A binder for this site has to cover exposed hydrophobic side chains while satisfying the charged and polar groups that lie between them. The surface is mostly helical and belongs to the prophage CP4-57 regulatory protein from Methylomonas, and the binder is an antibody Fv. All structures and outcomes here are computed predictions, with no measurements behind them.

Target sequence: MAKNIIMLLRFAAASEATGRPRTSFYRAIKAGLLPPPIKIGEASAWPSNEIEIINKAFIAGKSELEIKQLVSDLVAARAHAA

Starting Fv: VH: QVQLQQSRAELARPGASVKMSCKASGYTYNYLTMQWVKQRPGQALEWIGYIFPELDVTKNNQKFKDKATLTADKSSSTAYMQLSSLTSDDSAVYYCARRDNGQYYWGQGTTLTVSS VL: DIVLTQSPAILSVTPGDSVSLSCRASQSVSEFLHWYQQRSHESPRLLITYIKILASGIPSRFSGNGSGTDFTLNINSVETEDFGMYFCQQSLGMLGTFGGGTKLEIK

Backbone model:
């Protein structure tokens, strides 16, 4: 498998990738169904690999609790990225 | 559902190293960690660490930082744990477990006996 | 670090008794609390996930309740195959945090 570059998606791209307009997108973050952004200077961005993983969980029909658990795990893993 | 097959029991001398394996099969997964847990006879479960292969991340319990090294081969769905500088305190059953949706799905365990 | 404290350490009962096992977290773990059974010489087996959701294939005599910091595993009418160790596990973070266990033994 070729190594994929993780893209840091700004809001417009992240919104499109999740199928959530702005209000729904930020509501999902507050509810723990999407991760909080990382910051690049003043800008917010969402790692593309995290969005992909979360999307796959929704496609697989995971429950809201399972998605919240997954998001928590992804955020925790950020501290140990190599 | 997830089937984890751990490598066979090990007998080792103090000061040696061993490397155990944990092969996952029977599931179409994504984004899961492999966790490692130690259990001495009659004692509680003791978390060693995890490997998150898709993110290329590992995390060890501070107690095991210099004892256990966690690796994985994504192409074979196999995780490995190497225990170094063995002592009698390392004699235990070692479990791997897939952490899926916060829960652990356990392998059968690998018994390590360290005797002089 | 989150500590899970289970009580009692040992619970001696006769088959047919109903029992409750306690797990207390040192800080809130929200809904992220799970229960396992471990029979002698076996690996742990998931019983209950997210406080109260019964795992696949687990008999309905097992149930769970609680919230935040205080959690209970209930076994209604203990059967002979139920004797063994019971552990709680929190999953708020990826650290593997387990309670010390409750041994359910025959009186």
């Amino acid at each position: 498998m070729a190594k994929n570059i993780i893209m840091l998606l700004r809001f417009a791209a992240a919104s499109e990738a999740t199928g959530r307009p702005r209000t729904s997108f930020y509501r999902a973050i507050k509810a723990g169904l999407l991760p909080p952004p990382i910051k690049i200077g003043e800008a917010s961005a969402w790692p593309s690999n995290e969005i992909e993983i979360i999307n796959k969980a929704f496609i697989a029909g995971k429950s809201e609790l399972e998605i919240k658990q997954l998001v928590s795990d992804l955020v925790a893993a950020r501290a140990h990225a190599a | 559902q997830v089937q984890l097959q751990q490598s066979r029991a090990e007998l080792a001398r103090p000061g040696a190293s061993v490397k155990m394996s944990c092969k996952a099969s029977g599931y179409t997964y994504n984004y899961l960690t492999m966790q490692w847990v130690k259990q001495r006879p009659g004692q509680a479960l003791e978390w060693i660490g995890y490997i998150f292969p898709e993110l290329d991340v590992t995390k060890n319990n501070q107690k095991f930082k210099d004892k256990a090294t966690l690796t994985a081969d994504k192409s074979s769905s196999t995780a490995y744990m190497q225990l170094s500088s063995l002592t009698s305190d390392d004699s235990a059953v070692y479990y791997c477990a897939r952490r899926d949706n916060g829960q652990y799905y356990w392998g059968q365990g690998t018994t390590l006996t360290v005797s002089s | 670090d989150i500590v899970l404290t289970q009580s009692p350490a040992i619970l001696s009962v006769t088959p047919g008794d109903s029992v409750s096992l306690s797990c207390r977290a040192s800080q809130s773990v929200s809904e992220f609390l799970h229960w396992y059974q471990q029979r002698s010489h076996e690996s742990p087996r998931l019983l209950i996930t997210y406080i109260k959701i019964l795992a696949s294939g687990i008999p309905s005599r097992f149930s769970g309740n609680g919230s935040g910091t205080d959690f209970t595993l209930n076994i209604n009418s203990v059967e002979t195959e139920d004797f063994g160790m019971y552990f709680c596990q929190q999953s708020l973070g990826m650290l593997g945090t387990f309670g010390g266990g409750t041994k359910l033994e025959i009186k």

Numbering runs sequentially along each chain and follows no antibody scheme. Binder residues are marked VH or VL, and unmarked residues belong to the target.

## Design 1

Is VH Phe52Arg/VL Leu92Met deleterious to binding? Yes, it is predicted to be deleterious, and the starting Fv remains the running best.

The antibody shifts on the target. In CDR-H2, VH Phe52 rests on Ala77, whereas the arginine lies against Leu65. In CDR-L3, VL position 92 trades its backbone hydrogen bond to Ser72 for one to Lys62 and packs against Ala60. VH Lys59 also leaves His80, and VL Tyr50 leaves Glu66. Neither mutation can be blamed alone.

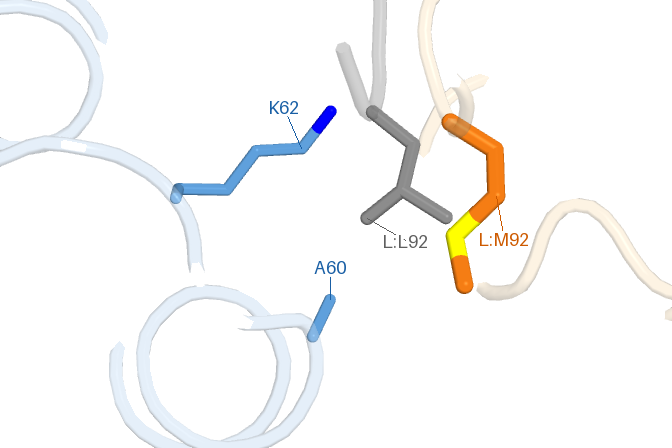
VL Leu92Met near Ala60 and Lys62, with the old binder laid onto the new pose, the old side chain gray, the new one orange and target residues blue. The close-ups each come from a single predicted structure, whose polar contacts are dashed; the text goes by what most predictions agree on, which may be fewer bonds.

## Design 2

Is VH Arg99Lys/Asp100Tyr affinity-enhancing, affinity-reducing or affinity-neutral? It is modelled as affinity-reducing.

In CDR-H3, the lysine keeps the salt bridge to Asp73 and adds packing on Gln69, while the tyrosine loses the aspartate's faint contact with Lys62. The VL Leu92 backbone bond to Ser72 also goes. Lysine may be an imperfect substitute for arginine's broad guanidinium group, or the cost may lie in replacing the acid.

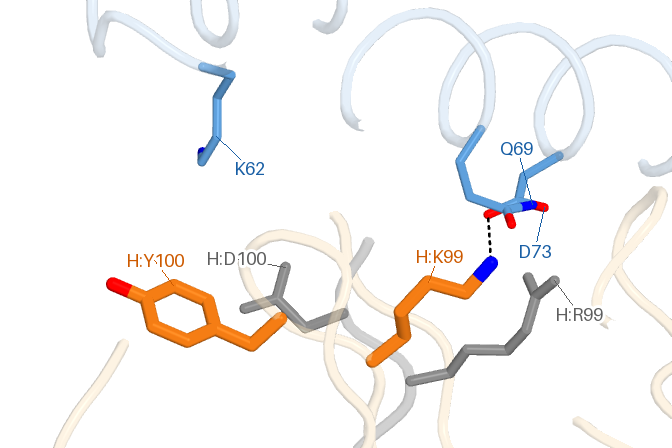
VH Arg99Lys/Asp100Tyr beside Lys62, Gln69 and Asp73.

## Design 3

Does VL Tyr50Phe make this a better binder? No, predicted binding is about the same, so tyrosine stays.

Either ring at this CDR-L2 position lies against Leu65, Glu66 and Gln69, which suggests that the hydroxyl contributes little.

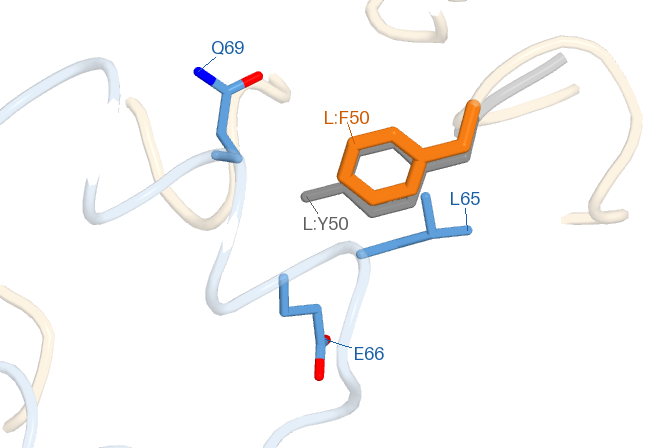
VL Tyr50Phe with Leu65, Glu66 and Gln69.

## Design 4

Does VH Tyr31Phe sacrifice binding strength? No, computed strength is roughly preserved, though the mutation is not adopted.

The CDR-H1 tyrosine packs against Ile53, while phenylalanine finds no lasting contact. Elsewhere, VH Tyr50 gains packing and a hydrogen bond with His80, and VL Tyr50 loses touch with Glu66. These changes may offset one another.

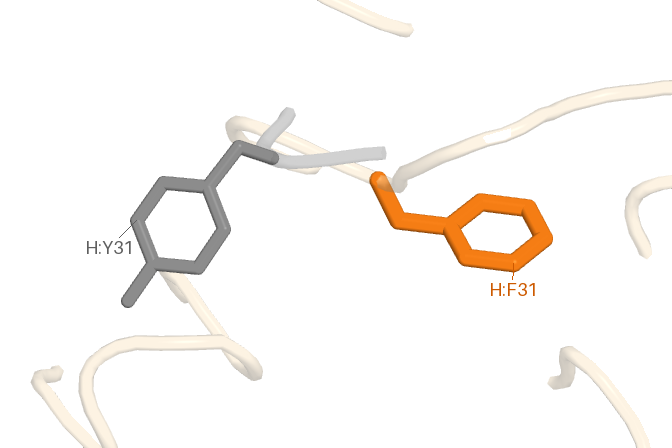
VH Tyr31Phe, with the old binder laid onto the new pose and no target residue near enough to draw.

## Design 5

Is the VL Phe32Leu variant a stronger binder than the running best? No, it is expected to be weaker.

The CDR-L1 phenylalanine covers Lys68 and Gln69, but leucine only grazes Gln69, and the VL Leu92 bond to Ser72 disappears. A flat ring probably fits along these long side chains better than a branched group does.

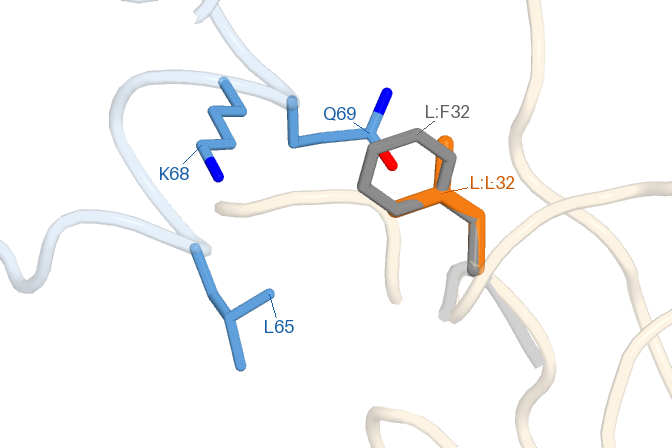
VL Phe32Leu near Leu65, Lys68 and Gln69.

## Design 6

Is VH Arg99Ala deleterious to binding? Yes, it is predicted to be severely deleterious.

Alanine cannot form the arginine's salt bridge with Asp73, and the variant cannot be placed reliably on the target. Its contacts are therefore unknown, but the result suggests that this charge pair helps anchor CDR-H3.

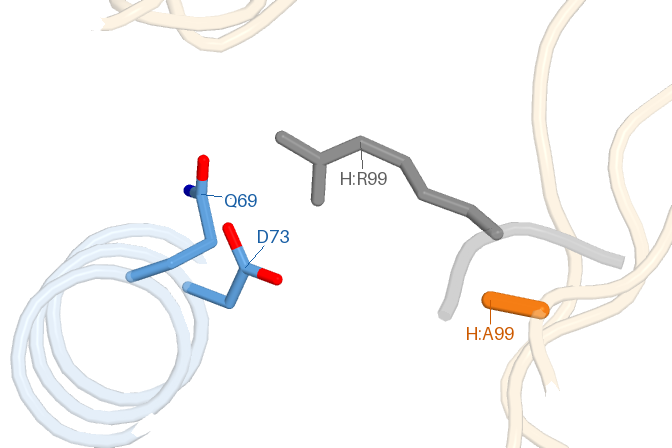
VH Arg99Ala laid onto the earlier design's pose, with Gln69 and Asp73.

## Design 7

Does VH Tyr31Arg/Leu55Ile enhance affinity, reduce it or leave it unchanged? It reduces predicted affinity.

Arginine gives up the tyrosine's packing on Ile53 and finds no stable partner. In CDR-H2, VH Leu55 brushes Asn49, Leu74 and Ala77, and isoleucine brushes only Asn49 and Ala77. Putting a charge in place of a ring beside hydrophobic Ile53 is a plausible cost, though the mutations are not separated.

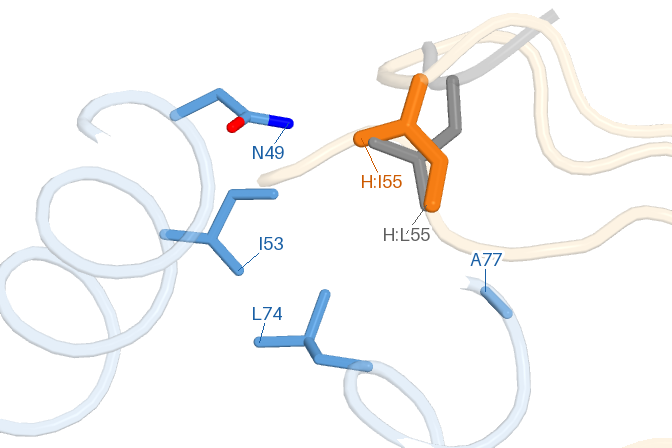
VH Leu55Ile among Asn49, Ile53, Leu74 and Ala77.

## Design 8

Does VL Phe32Tyr/Ser91Thr make this a better binder? No, it is modelled as a worse one.

Threonine preserves the CDR-L3 serine's backbone and side-chain hydrogen bonds to Gln69. Tyrosine stays on Gln69 but no longer covers Lys68. VH Asn101 loses its packing on Glu66 and VL Leu92 its bond to Ser72, while VH Leu55 settles against Leu74 and VH Val57 against Ala77. The fit around Gln69 may leave little room for extra atoms.

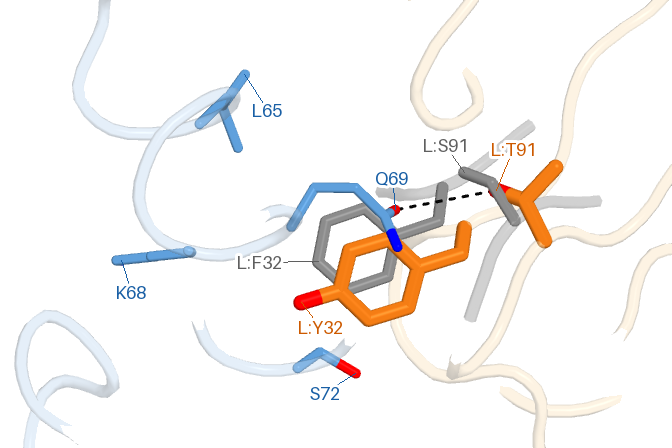
VL Phe32Tyr/Ser91Thr with Leu65, Lys68, Gln69 and Ser72.

## Design 9

Does VH Tyr31Lys sacrifice binding strength? Yes, a great deal of predicted strength is lost.

The ring that rests on Ile53 is gone, and no dependable binding arrangement emerges. A flexible cation probably suits neither that hydrophobic side chain nor the positive Lys56 nearby.

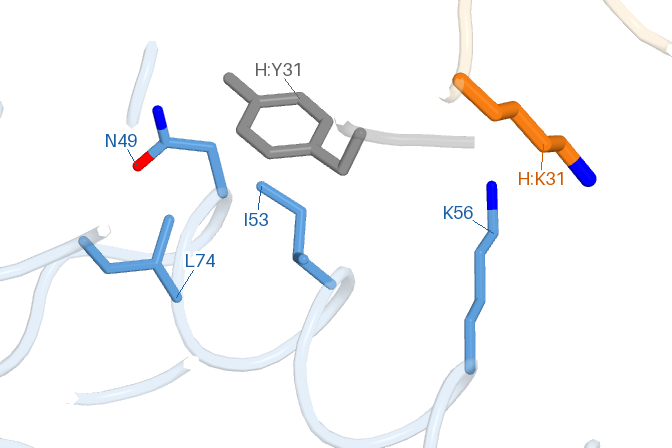
VH Tyr31Lys laid onto the earlier design's pose, near Asn49, Ile53, Lys56 and Leu74.

## Design 10

Is the VH Val57Ile variant a stronger binder than the running best? No, it is computed to be about equivalent and is not kept.

Valine in CDR-H2 meets His80. Isoleucine also reaches Ala77 and Ala81, and VH Tyr50 gains a hydrogen bond to His80. The wider contact brings no evident benefit.

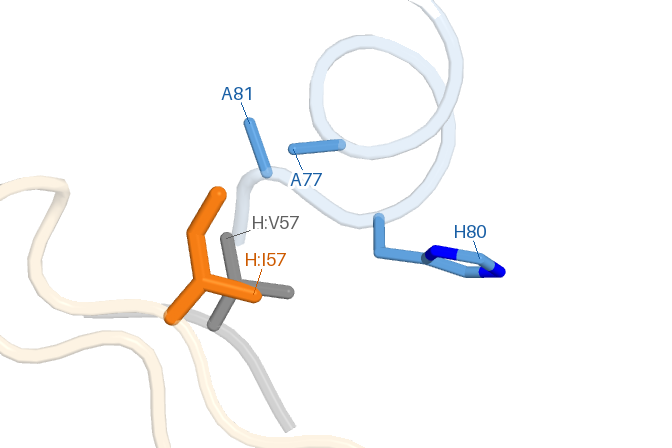
VH Val57Ile beside Ala77, His80 and Ala81.

## Design 11

Is VH Val57Ala deleterious to binding? No, it is predicted to be advantageous, and this design becomes the running best.

Alanine still packs against His80, while the VL Leu92 backbone bond to Ser72 is lost, so that bond appears dispensable. The contacts do not explain the gain, although a smaller side chain might let CDR-H2 sit more comfortably.

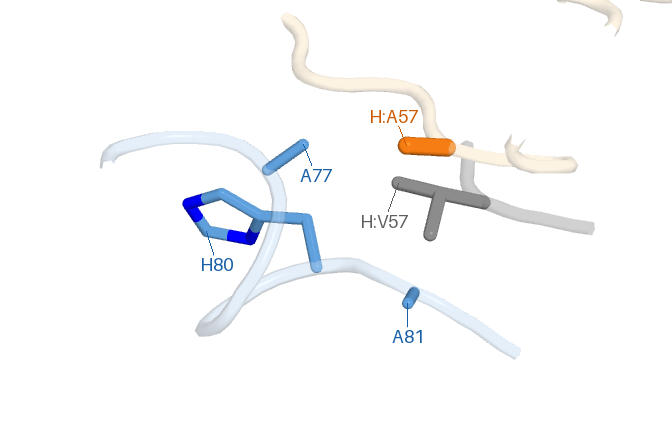
VH Val57Ala beside Ala77, His80 and Ala81.

## Design 12

Is VH Tyr31Asp/Gly102Arg affinity-enhancing, affinity-reducing or affinity-neutral? It is computed to be affinity-reducing.

In the new running best, VH Tyr31 lies against Ile53 and Lys56 and hydrogen-bonds to the lysine. Aspartate keeps none of this. In CDR-H3, the VH Gly102 backbone bond to Glu66 gives way to a glancing contact from arginine. Both new charges have an opposite charge nearby, yet neither forms a salt bridge.

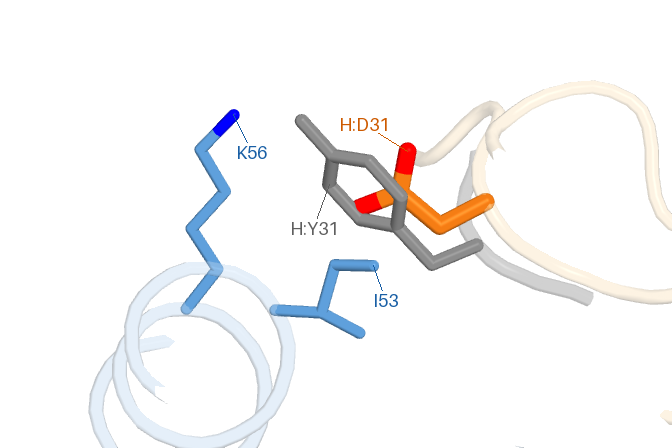
VH Tyr31Asp, from the paired mutations, with Ile53 and Lys56.

## Design 13

Does VH Tyr31Asp alone make this a better binder? No, it is predicted to be a far worse one.

The contacts with Ile53 and Lys56 vanish again, and VL Met94 loses its packing on Ala77. Since phenylalanine is tolerated at VH position 31 and every design with a charge there fares worse, the position seems to need an uncharged ring. The contacts do not show why the loss is milder alongside VH Gly102Arg.

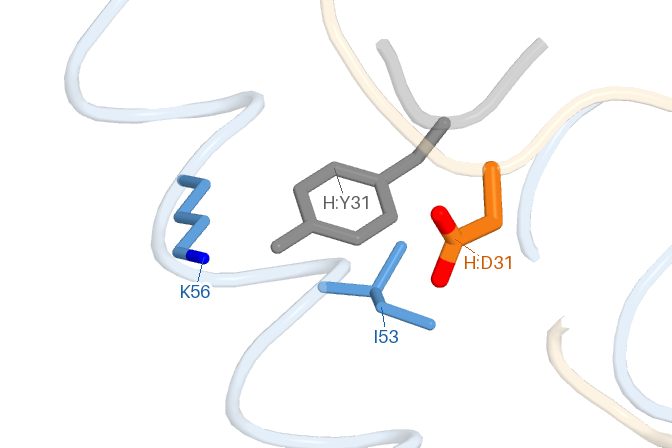
VH Tyr31Asp alone, with Ile53 and Lys56.

## Design 14

Does VH Tyr29Ile/VL Met94Ala sacrifice binding strength? No, modelled strength improves, and both mutations join VH Val57Ala in the running best.

In CDR-H1, VH Tyr29 hydrogen-bonds to the Ile53 backbone and packs against Lys56, Ala57 and Lys62 of the target, all of which isoleucine gives up. In CDR-L3, alanine keeps the methionine's backbone bond and packing with Asp73 but no longer reaches Ala77. Meanwhile VH Glu54 comes to rest on Ile53, and VH Thr58 forms a backbone-to-backbone bond with His80. Removing bulk may let CDR-H2 engage better, though either mutation could be responsible.

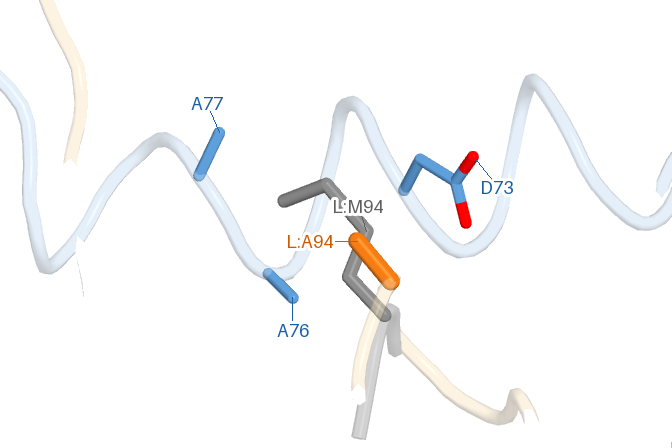
VL Met94Ala near Asp73, Ala76 and Ala77.

## Design 15

Is the VH Asn30Thr variant a stronger binder than the running best? No, it is expected to be about equivalent, so asparagine stays.

Neither residue at this CDR-H1 position holds a steady contact with the target, which probably explains why exchanging small polar side chains matters little.

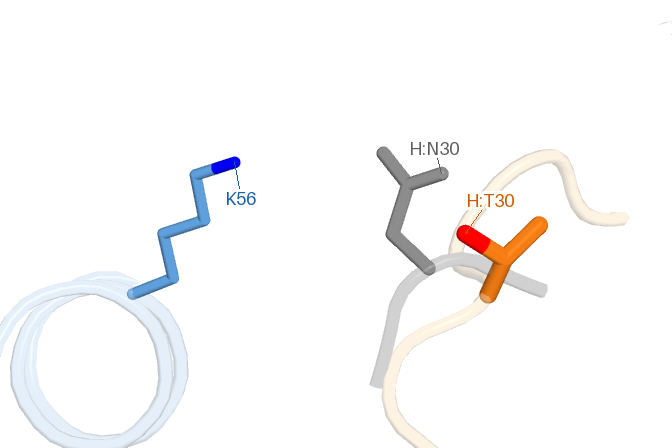
VH Asn30Thr with Lys56.

## Design 16

Is VH Ile29Phe/Thr58Ala/Tyr104Ala deleterious to binding? No, it is predicted to be advantageous, and all three mutations pass into the running best.

VH positions 29 and 104, the latter in CDR-H3, have no persistent target contact before or after. At VH position 58, the backbone bond to His80 fades to a light touch. VH Tyr31 regains its packing and hydrogen bond with Lys56, although VH Asp100 now sits close to the like-charged Glu66. The benefit may be indirect, through loop shape, and cannot be assigned to one mutation.

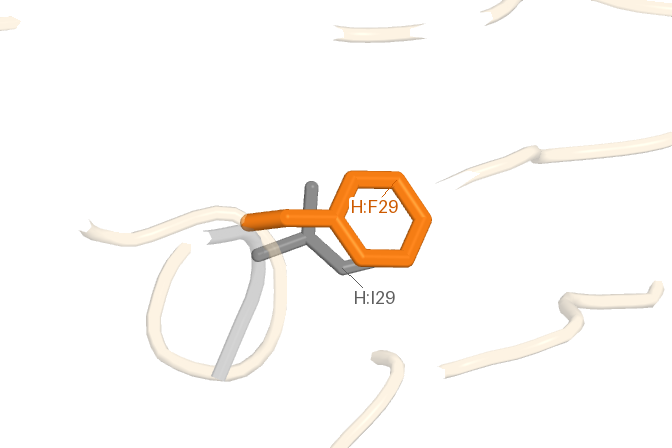
VH Ile29Phe, with no target residue near enough to draw.

## Design 17

Does VH Ala57Leu/VH Asn101Lys/VL Gly93Met enhance affinity, reduce it or leave it unchanged? It greatly reduces computed affinity.

Leucine adds Ala77 to the alanine's contacts with His80 and Ala81, but neighbouring VH Asp56 loses its backbone-to-backbone bond with Ala82. In CDR-H3, lysine keeps the backbone bond to Glu66, bonds to the Ala60 backbone and packs against Lys62, where asparagine made a hydrogen bond. In CDR-L3, methionine retains the glycine's backbone bond to Ser72 and adds packing on Val75 and Ala76. Crowding at CDR-H2 or repulsion from Lys62 could outweigh the added packing, but neither cause is isolated.

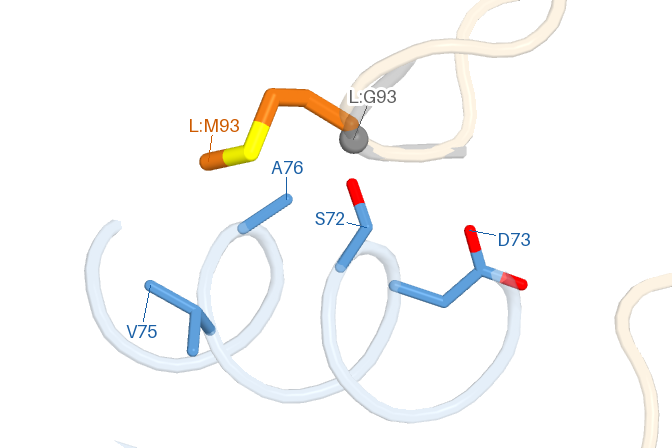
VL Gly93Met with Ser72, Asp73, Val75 and Ala76.

## Design 18

Does VL Glu31Leu/Tyr50Asn make this a better binder? No, it is modelled as a worse one and is set aside.

VL Glu31 in CDR-L1 rests on Leu65 and forms a salt bridge with Lys68, whereas leucine merely skims Leu65. Asparagine keeps the tyrosine's contact with Leu65 but misses Glu66 and Gln69. VH Leu55 gains Leu74, and VH Ala57 loses Ala81. The missing charge pair, the missing ring or both probably account for the decline.

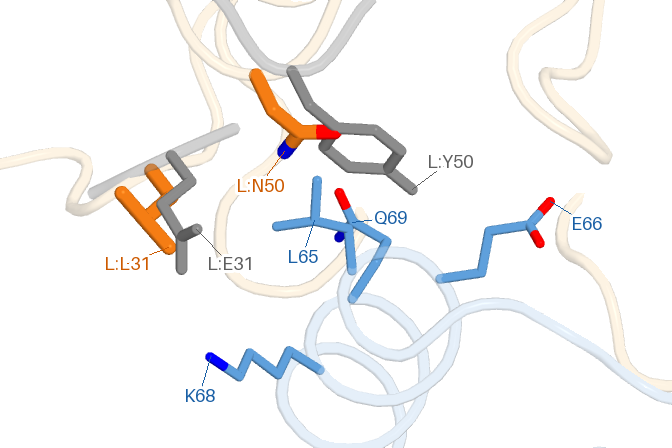
VL Glu31Leu/Tyr50Asn with Leu65, Glu66, Lys68 and Gln69.

## What does this target want?

Design 16 is the best overall and is predicted to bind far better than the start, with a confidently modelled interface. It carries VH Tyr29Phe/Val57Ala/Thr58Ala/Tyr104Ala and VL Met94Ala.

Final Fv: VH: QVQLQQSRAELARPGASVKMSCKASGYTFNYLTMQWVKQRPGQALEWIGYIFPELDAAKNNQKFKDKATLTADKSSSTAYMQLSSLTSDDSAVYYCARRDNGQAYWGQGTTLTVSS VL: DIVLTQSPAILSVTPGDSVSLSCRASQSVSEFLHWYQQRSHESPRLLITYIKILASGIPSRFSGNGSGTDFTLNINSVETEDFGMYFCQQSLGALGTFGGGTKLEIK

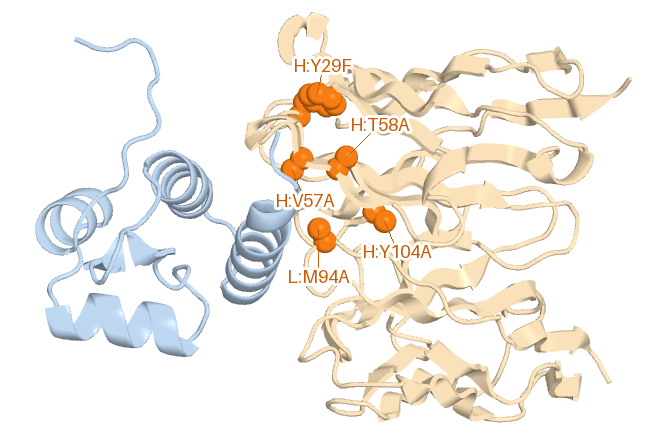
The whole final complex, with the target pale blue, the binder pale orange and side chains that differ from the start as orange spheres.

The predictions favor aromatic rings against the helices: VH Tyr31 on Ile53 and Lys56, VH Phe52 on Asp73 and Leu74, VL Phe32 on Lys68, Gln69 and Ser72, and VL Tyr50 on Leu65, Glu66 and Gln69. Phenylalanine serves about as well at either tyrosine when tested in the starting Fv.

Around the rings, they favor matched polar partners. VL Glu31 pairs with Lys68, VH Asp100 and VH Asn101 engage Lys62, and VL Ser91 bonds to Gln69. Backbone hydrogen bonds tie CDR-H3 to Glu66, CDR-L3 to Ser72 and Asp73, and CDR-H2 to Ala82. VH Arg99 is worth keeping, although its early salt bridge to Asp73 is not among the final contacts.

They also favor a small side chain at VH position 57, facing His80 and Ala81, while the other new alanines are supported only in combination. They disfavor a charge at VH position 31, alanine at VH position 99 and leucine in place of the ring at VL position 32. Extra bulk deserves caution, since added packing on this surface does not reliably improve predicted binding.